Tuning a nanobody against a bacterial XRE family antitoxin

The target is a bacterial antitoxin of the XRE family, or possibly one domain of it: MTIELSHYDPADFLDSPETMAAYLNATIEDSEGDVGAIANALGAIARAKGMTGIAEEAGLGRQSLYKALSPEGNPTLETVYKVARVLGLRLSVEAA

The starting nanobody, numbered sequentially along its chain, is: QVQLVESGGGLVQPRGSLRLSCAASGFTFRHYGMSWYRQAPGKEREMVSTISVGGRFINYSDSVKGRFTISRDNAKNTVYLHMNSLKPEDTAVYYCNAVGYPDAPWGQGTQVTVSS

A model of the two together, with the target as the first chain:
């Protein structure tokens, strides 16, 4: 995917579902329970794909979503699930 | 106050090596993936490499894959770019930035010049 470069977005490497999933999963594996790192990674993906559109499709307020997916946020599991579905990502668990 | 300070650039001959550093402050470094970008004169800034918070995800642009290595030290709030087999086309100002930080400021960058 070619991204318009009139604004330099540090998250523009997040240009495919495969890259989005890889980045998010890597963050989860290394977070050691740090919800802030996970929230930020999901937020970076959401911002790259359009925060307003994701909030609308997920049935969430844009400002509430921004706060929840910030490094200081603690999003509910429902929020994480809804955002992931809008992004075309599936949540799953694996045995350690 | 968020600050990103790039260093380690310089003049190097082709096939040489350099190690860039980016010292970060003013935010919780371990919460963010980090990226290196570069901008050559007259060209647009382009992504070079990205590393996730703990290093499990690493990405390189095709132009540097196999020659550059990104790493980070969360205890020192620093991300690195080790550049090997340098080419004249690697000449650029190199910048780091934090993935997903709203309105993250760019640093001054560090100049890398590969002479022939």
């Amino acid at each position: 995917m070619t991204i318009e470069l009139s604004h330099y977005d540090p998250a523009d490497f997040l240009d495919s579902p495969e890259t989005m999933a890889a980045y998010l999963n890597a963050t989860i594996e290394d977070s050691e329970g740090d919800v802030g790192a996970i929230a930020n990674a999901l937020g970076a993906i959401a911002r790259a794909k359009g925060m307003t559109g994701i909030a609308e499709e997920a049935g969430l307020g844009r400002q509430s979503l921004y706060k929840a997916l910030s490094p200081e946020g603690n999003p509910t599991l429902e929020t994480v699930y809804k955002v992931a579905r809008v992004l075309g990502l599936r949540l799953s668990v694996e045995a350690a | 106050q968020v600050q990103l300070v790039e260093s380690g650039g310089g003049l190097v001959q082709p096939r040489g090596s350099l190690r860039l550093s980016c010292a970060a402050s003013g935010f919780t470094f371990r919460h963010y993936g980090m990226s290196w970008y570069r901008q050559a004169p007259g060209k647009e800034r382009e992504m070079v490499s990205t590393i996730s918070v703990g290093g499990r995800f690493i990405n390189y642009s095709d132009s540097v894959k196999g020659r550059f290595t990104i790493s980070r030290d969360n205890a020192k709030n620093t991300v690195y770019l080790h550049m090997n087999s340098l080419k004249p086309e690697d000449t650029a100002v190199y910048y780091c930035n934090a993935v997903g930080y709203p309105d993250a400021p760019w640093g001054q960058g560090t100049q890398v010049t590969v002479s022939s």

All structures and binding outcomes here are computed predictions, with no experimental measurement behind them.

The first variant carries R56P in CDR2 and is predicted to be a far worse binder than its parent, the starting design. Binder Arg56 lies against target Ala26, Glu29 and Asp30, holding Asp30 by a salt bridge and a backbone hydrogen bond. With proline, no reliable binding arrangement emerges. Proline lacks an amide hydrogen and restricts the backbone, either of which could disrupt this loop. The parent is kept.

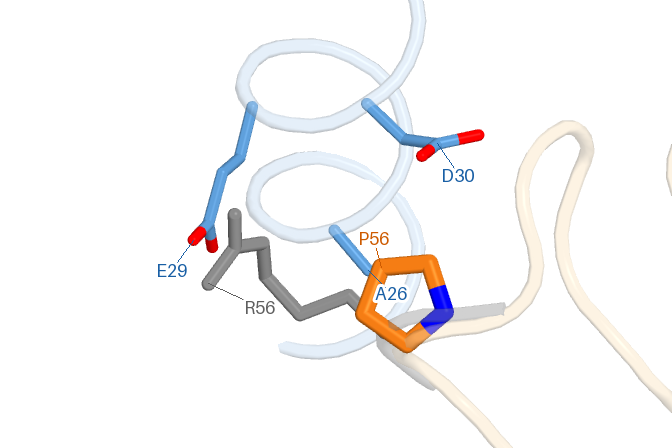
R56P beside target Ala26, Glu29 and Asp30, with the old side chain gray, the new one orange and the target residues blue. Each close-up shows one of several predicted models, with close polar atoms joined by dashes; a bond that most other predictions lack is treated as absent in the text.

Predicted binding by the R56I variant surpasses that of the parent. Ile56 gives up the salt bridge but keeps the backbone hydrogen bond and the packing against the same target residues. Nearby, binder Ser52 gains a hydrogen bond to target Asp30, and binder Val53 moves from target Thr27 to Asp30 and Ser31. A compact hydrophobic side chain may seat the loop better on this helix, even beside acidic residues. This variant becomes the parent.

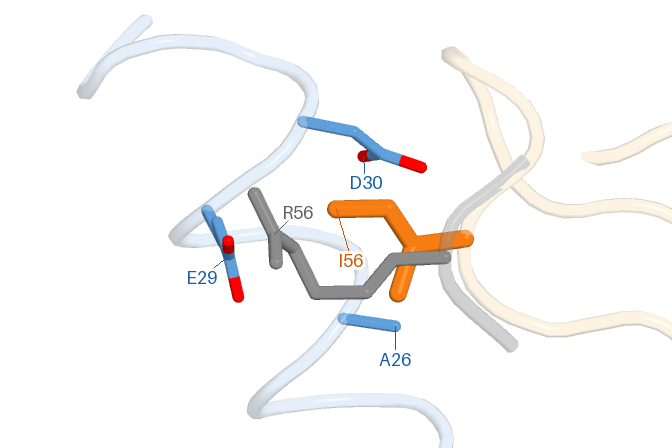
R56I beside target Ala26, Glu29 and Asp30.

With I56P and G100Y together, predicted binding suffers greatly. In the parent, Ile56 rests on the target helix, and Gly100 in CDR3 only grazes target Asn40, Ala44 and Arg47. The variant cannot be placed with confidence. Proline may again disturb CDR2, and tyrosine may crowd the target, but their effects cannot be separated. Neither mutation is retained.

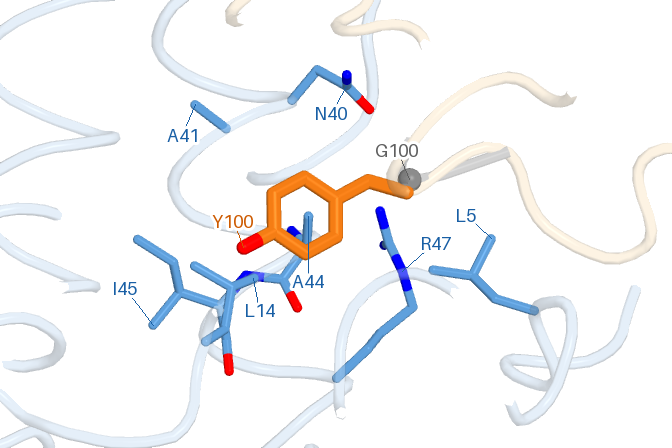
G100Y laid onto the parent's pose, near target Asn40, Ala44 and Arg47.

Modelling places the G33R and P102S variant far below the parent. Binder Gly33 lightly touches target Tyr23, while binder Pro102 has no consistent partner. No dependable complex is found after the change. A long arginine may not fit where glycine sat, although losing proline could also loosen CDR3. Both mutations are dropped.

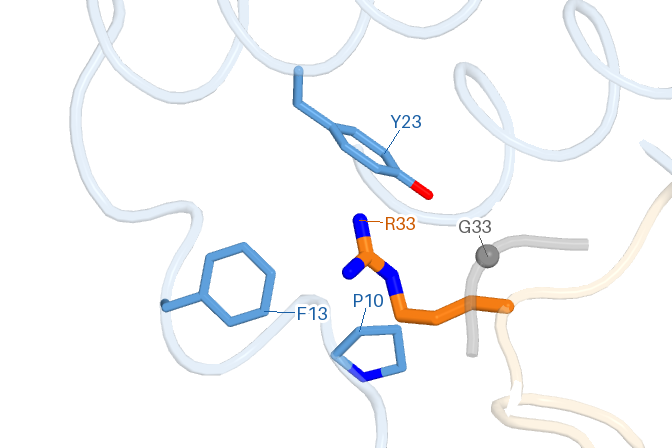
G33R near target Pro10, Phe13 and Tyr23.

The variant combining G54S and I56L is expected to be a far worse binder. The parent's Gly54 and Ile56 both make backbone hydrogen bonds to target Asp30, whereas the variant has no well-defined position on the target. The turn may need a backbone shape that glycine adopts easily, but leucine's different branching could also contribute. The parent stands.

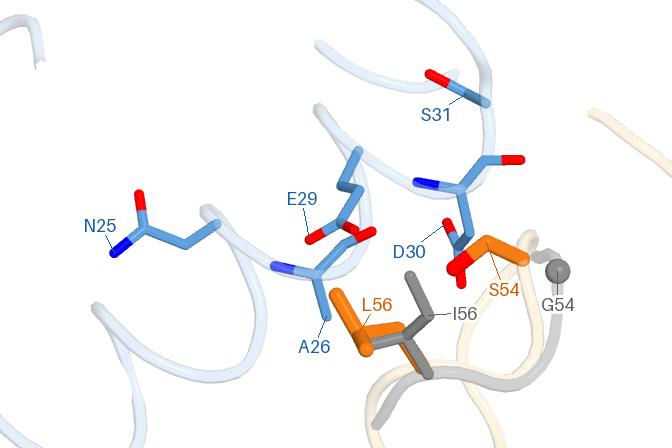
G54S and I56L laid onto the parent's pose, near target Ala26, Glu29 and Asp30.

Computed binding by the F57Q and A98Y variant trails that of the parent by a wide margin. Binder Phe57 nestles among target Phe13, Thr19, Ala22 and Tyr23, while binder Ala98 makes no steady contact. The variant yields no trustworthy arrangement. Polar glutamine seems a poor match for this largely hydrophobic patch, and a bulky tyrosine might distort the base of CDR3. The pair is discarded.

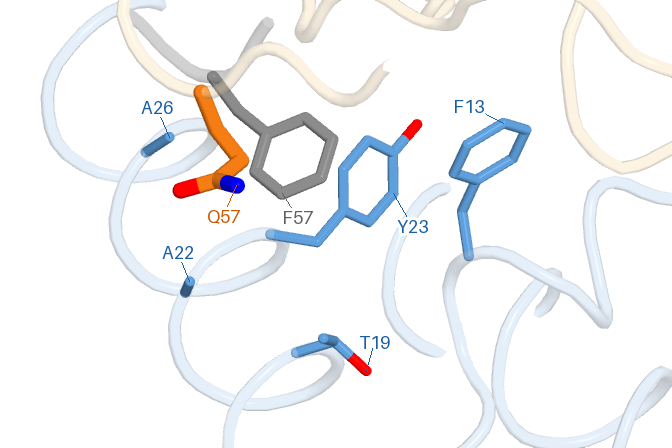
F57Q among target Phe13, Thr19, Ala22 and Tyr23.

With G100L, predicted binding falls sharply. Where glycine only brushed target Asn40, Ala44 and Arg47, Leu100 makes a backbone hydrogen bond to Arg47. The contacts do not explain the loss; perhaps the loop needs glycine's small size or flexibility. An added hydrogen bond is no guarantee of improvement, and Gly100 stays.

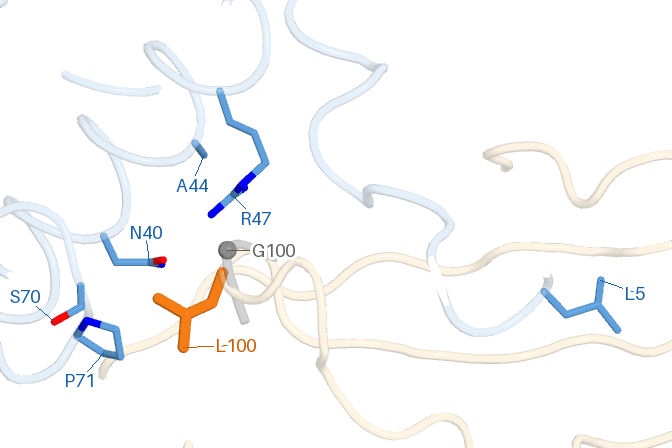
G100L near target Asn40, Ala44 and Arg47.

The prediction for S52T puts it below the parent. Like serine, Thr52 lies against target Tyr23 and hydrogen bonds to Asp30, but binder Phe57 loses its contact with target Thr19. The extra methyl group may nudge the neighboring ring in a tight space. Serine is retained.

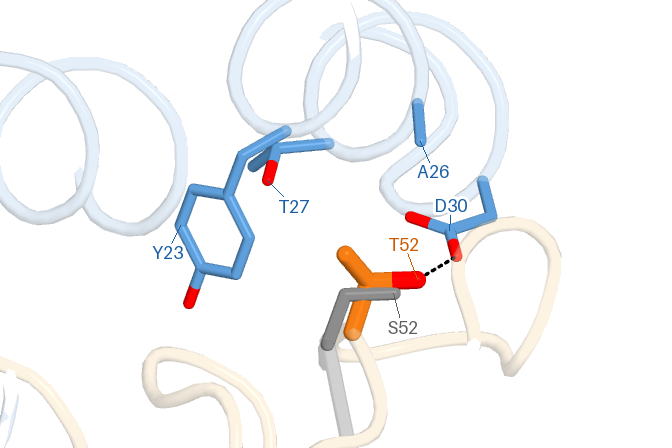
S52T beside target Tyr23, Ala26, Thr27 and Asp30.

Pairing G54L with I56L gives what is predicted to be a much poorer binder. Both backbone hydrogen bonds to target Asp30 survive, Leu56 keeps isoleucine's partners, and Leu54 adds packing against Asp30. Binder Val53 loses target Ser31, which seems too little to explain the drop. Strain in the turn is plausible, but neither mutation is tested alone. Neither is carried forward.

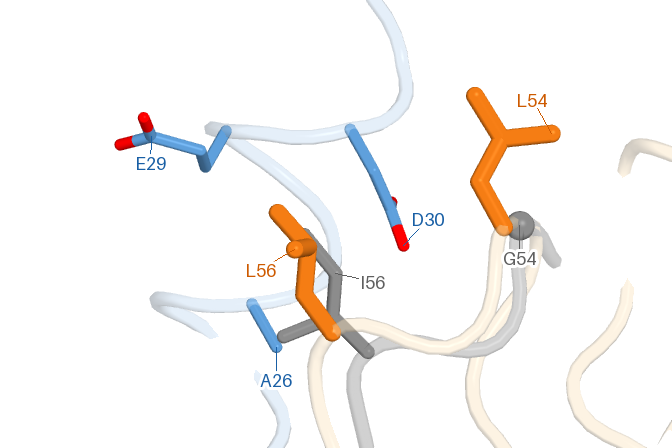
G54L and I56L beside target Ala26, Glu29 and Asp30.

Modelled binding by the S52H variant falls far short of the parent's. Ser52 fits against target Tyr23 while bonding to Asp30, and with histidine no convincing complex appears. The ring is probably too large for a site where even threonine is unfavorable. The parent is unchanged.

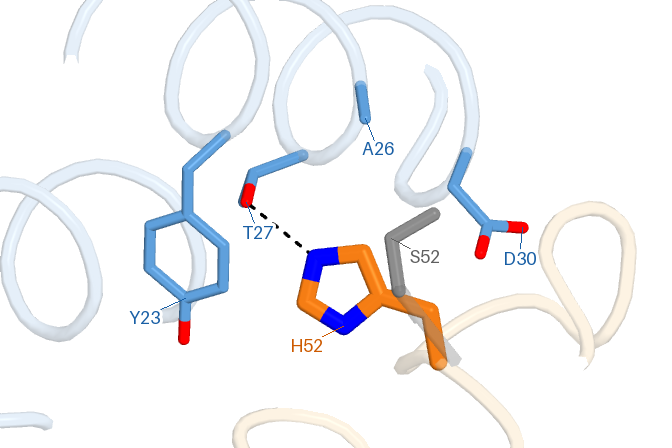
S52H beside target Tyr23, Ala26, Thr27 and Asp30.

With H31R and A104S, predicted binding improves. His31 in CDR1 hydrogen bonds to target Asp34, touches Gly36 and Ala37, and makes a backbone hydrogen bond to Asn40. Arg31 keeps these partners, forms a salt bridge with Asp34, and reaches target Pro71, packing against it and bonding to its backbone. Binder Ser104 just grazes target Pro10, where alanine had no steady contact, and binder Val99 loses its backbone hydrogen bond to Asn40. Arginine's charge and reach suit this site, although a contribution from serine cannot be excluded. Both mutations join R56I in the new parent.

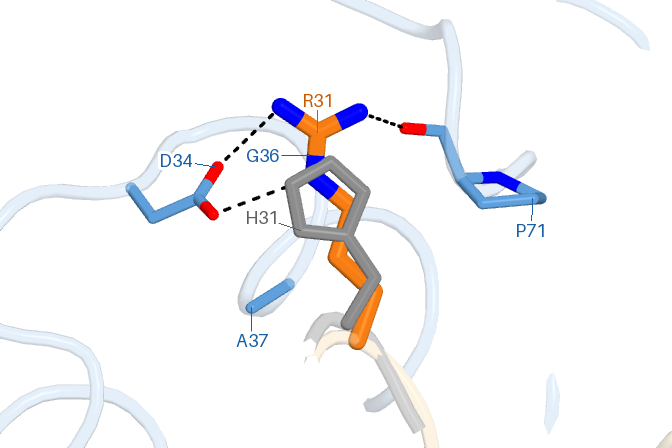
H31R beside target Asp34, Gly36, Ala37 and Pro71.

Modelling ranks F57I far below this parent. Phenylalanine spans target Phe13, Thr19, Ala22 and Tyr23, while the isoleucine variant finds no reliable placement. Hydrophobicity alone appears insufficient, and the patch probably favors a broad aromatic ring. Phe57 stays.

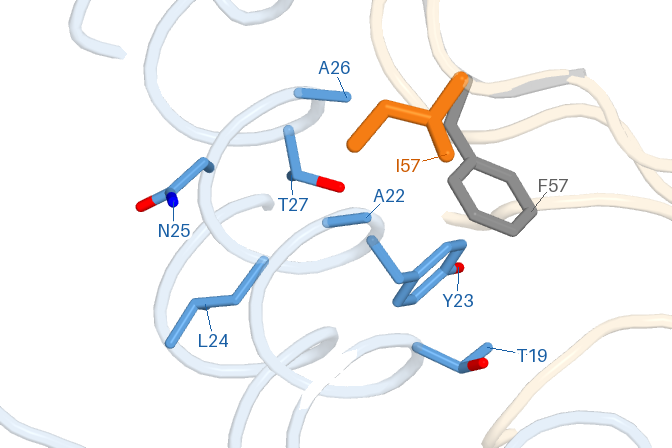
F57I laid onto the parent's pose, near target Thr19, Ala22 and Tyr23.

The G54S and G100R variant is expected to bind far more weakly. In the parent, Gly54 and Gly100 make backbone hydrogen bonds to target Asp30 and Arg47, respectively. The variant's position is uncertain. Either loop may miss its glycine, and the new arginine could be repelled by target Arg47. Both glycines are kept.

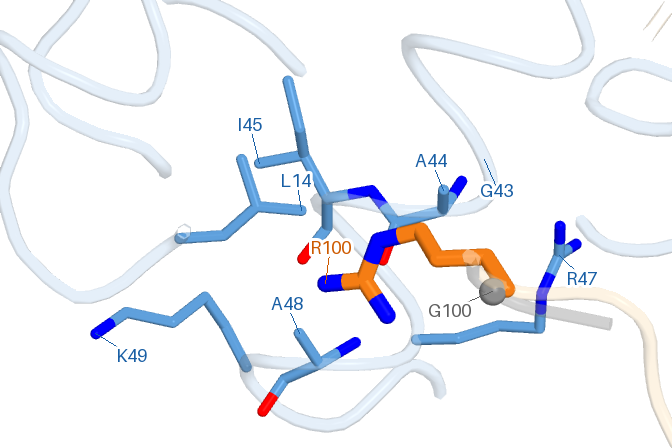
G100R laid onto the parent's pose, near target Ala44, Arg47 and Lys49.

Predicted binding by the N97W variant trails that of the parent. Binder Asn97 touches target Pro10, and tryptophan extends that packing to Tyr8. However, binder Gly100 loses its backbone hydrogen bond to target Arg47, suggesting that the large ring gains surface at the cost of shifting CDR3. The mutation is set aside.

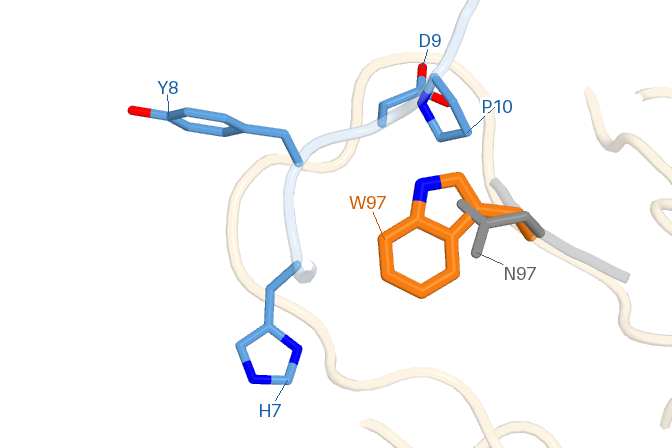
N97W beside target His7, Tyr8, Asp9 and Pro10.

With A98V, computed binding suffers severely. Binder Ala98 makes only glancing contact with target Pro10, yet the valine variant gives no dependable complex. Direct contacts do not account for this; a branched side chain may alter how CDR3 folds. Alanine remains.

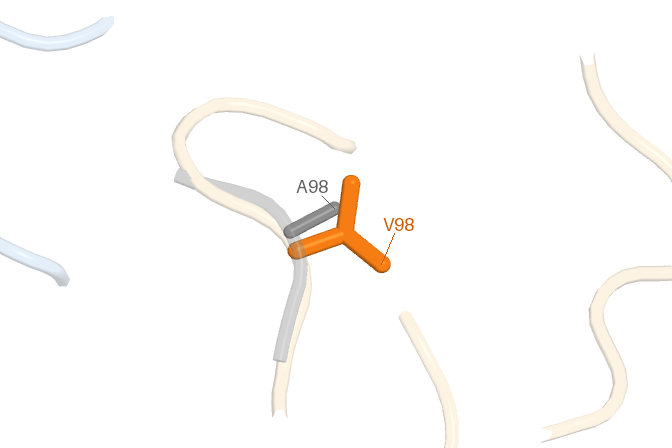
A98V, with no target residue close enough to be drawn.

The prediction for R31S places it below the parent. Ser31 hydrogen bonds to target Asp34 and touches Ala37, but loses the salt bridge and the contacts with Gly36, Asn40 and Pro71. Binder Val99 regains its backbone hydrogen bond to Asn40, apparently without making up the difference. This single mutation supports the value of a long, positive side chain here, and Arg31 is kept.

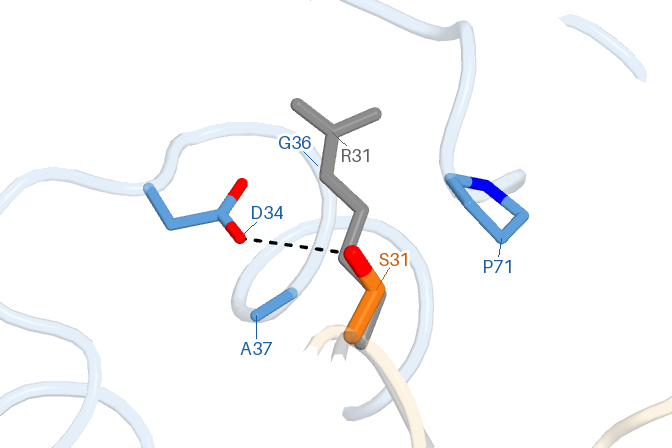
R31S beside target Asp34, Gly36, Ala37 and Pro71.

The S52K variant is predicted to be a far worse binder. Lysine could in principle pair with target Asp30, but serine's contacts with Tyr23 and Asp30 give way to an unresolved arrangement. As with threonine and histidine, lack of room is the likely reason. Ser52 stays.

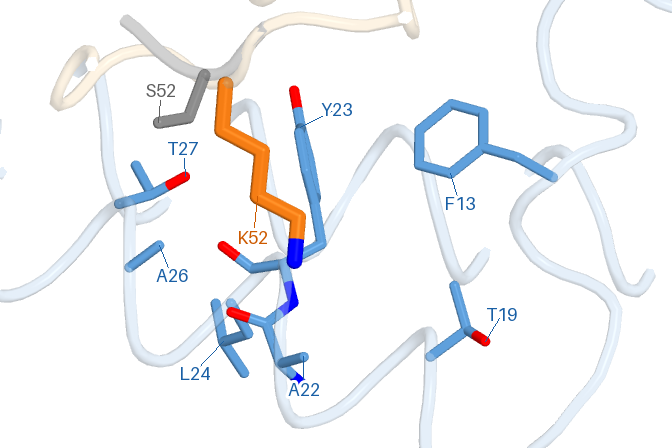
S52K laid onto the parent's pose, near target Tyr23, Ala26 and Thr27.

The best design carries H31R, R56I and A104S. Its interface is modelled with confidence, and it is predicted to bind far better than the starting nanobody. Its sequence is: QVQLVESGGGLVQPRGSLRLSCAASGFTFRRYGMSWYRQAPGKEREMVSTISVGGIFINYSDSVKGRFTISRDNAKNTVYLHMNSLKPEDTAVYYCNAVGYPDSPWGQGTQVTVSS

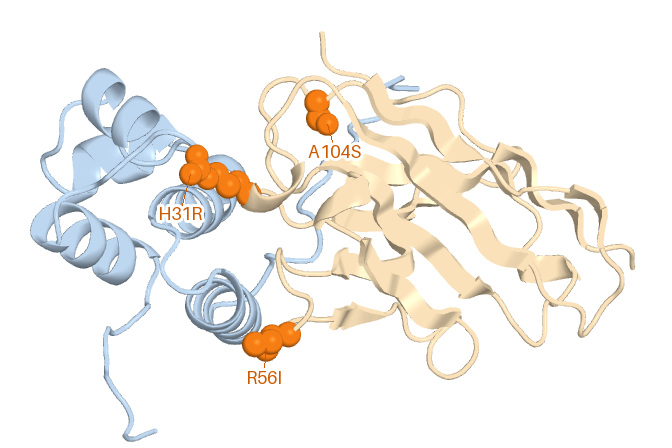
The whole final complex, with the target pale blue, the binder pale orange and the side chains that differ from the start as orange spheres.

The predictions favor a binder that meets target Asp34 with positive charge from Arg30 and Arg31, the latter also reaching target Pro71. Target Asp30 is instead held by hydrogen bonds from a small Ser52 and the backbone of binder residues 54 to 56, with isoleucine preferred over arginine at 56. The hydrophobic patch around target Phe13 and Tyr23 favors the binder's aromatic Phe57, with binder Thr50 and Val99 packing there too. In CDR3, Asn97 meets target Pro10, while Gly100 and Pro102 meet target Arg47.

The predictions disfavor proline at binder position 56, loss of the ring at 57, a short side chain at 31, and added bulk at 52, 97, 98 or 100. Binder Gly33 and Gly54 also seem best kept, although they are changed only alongside other mutations.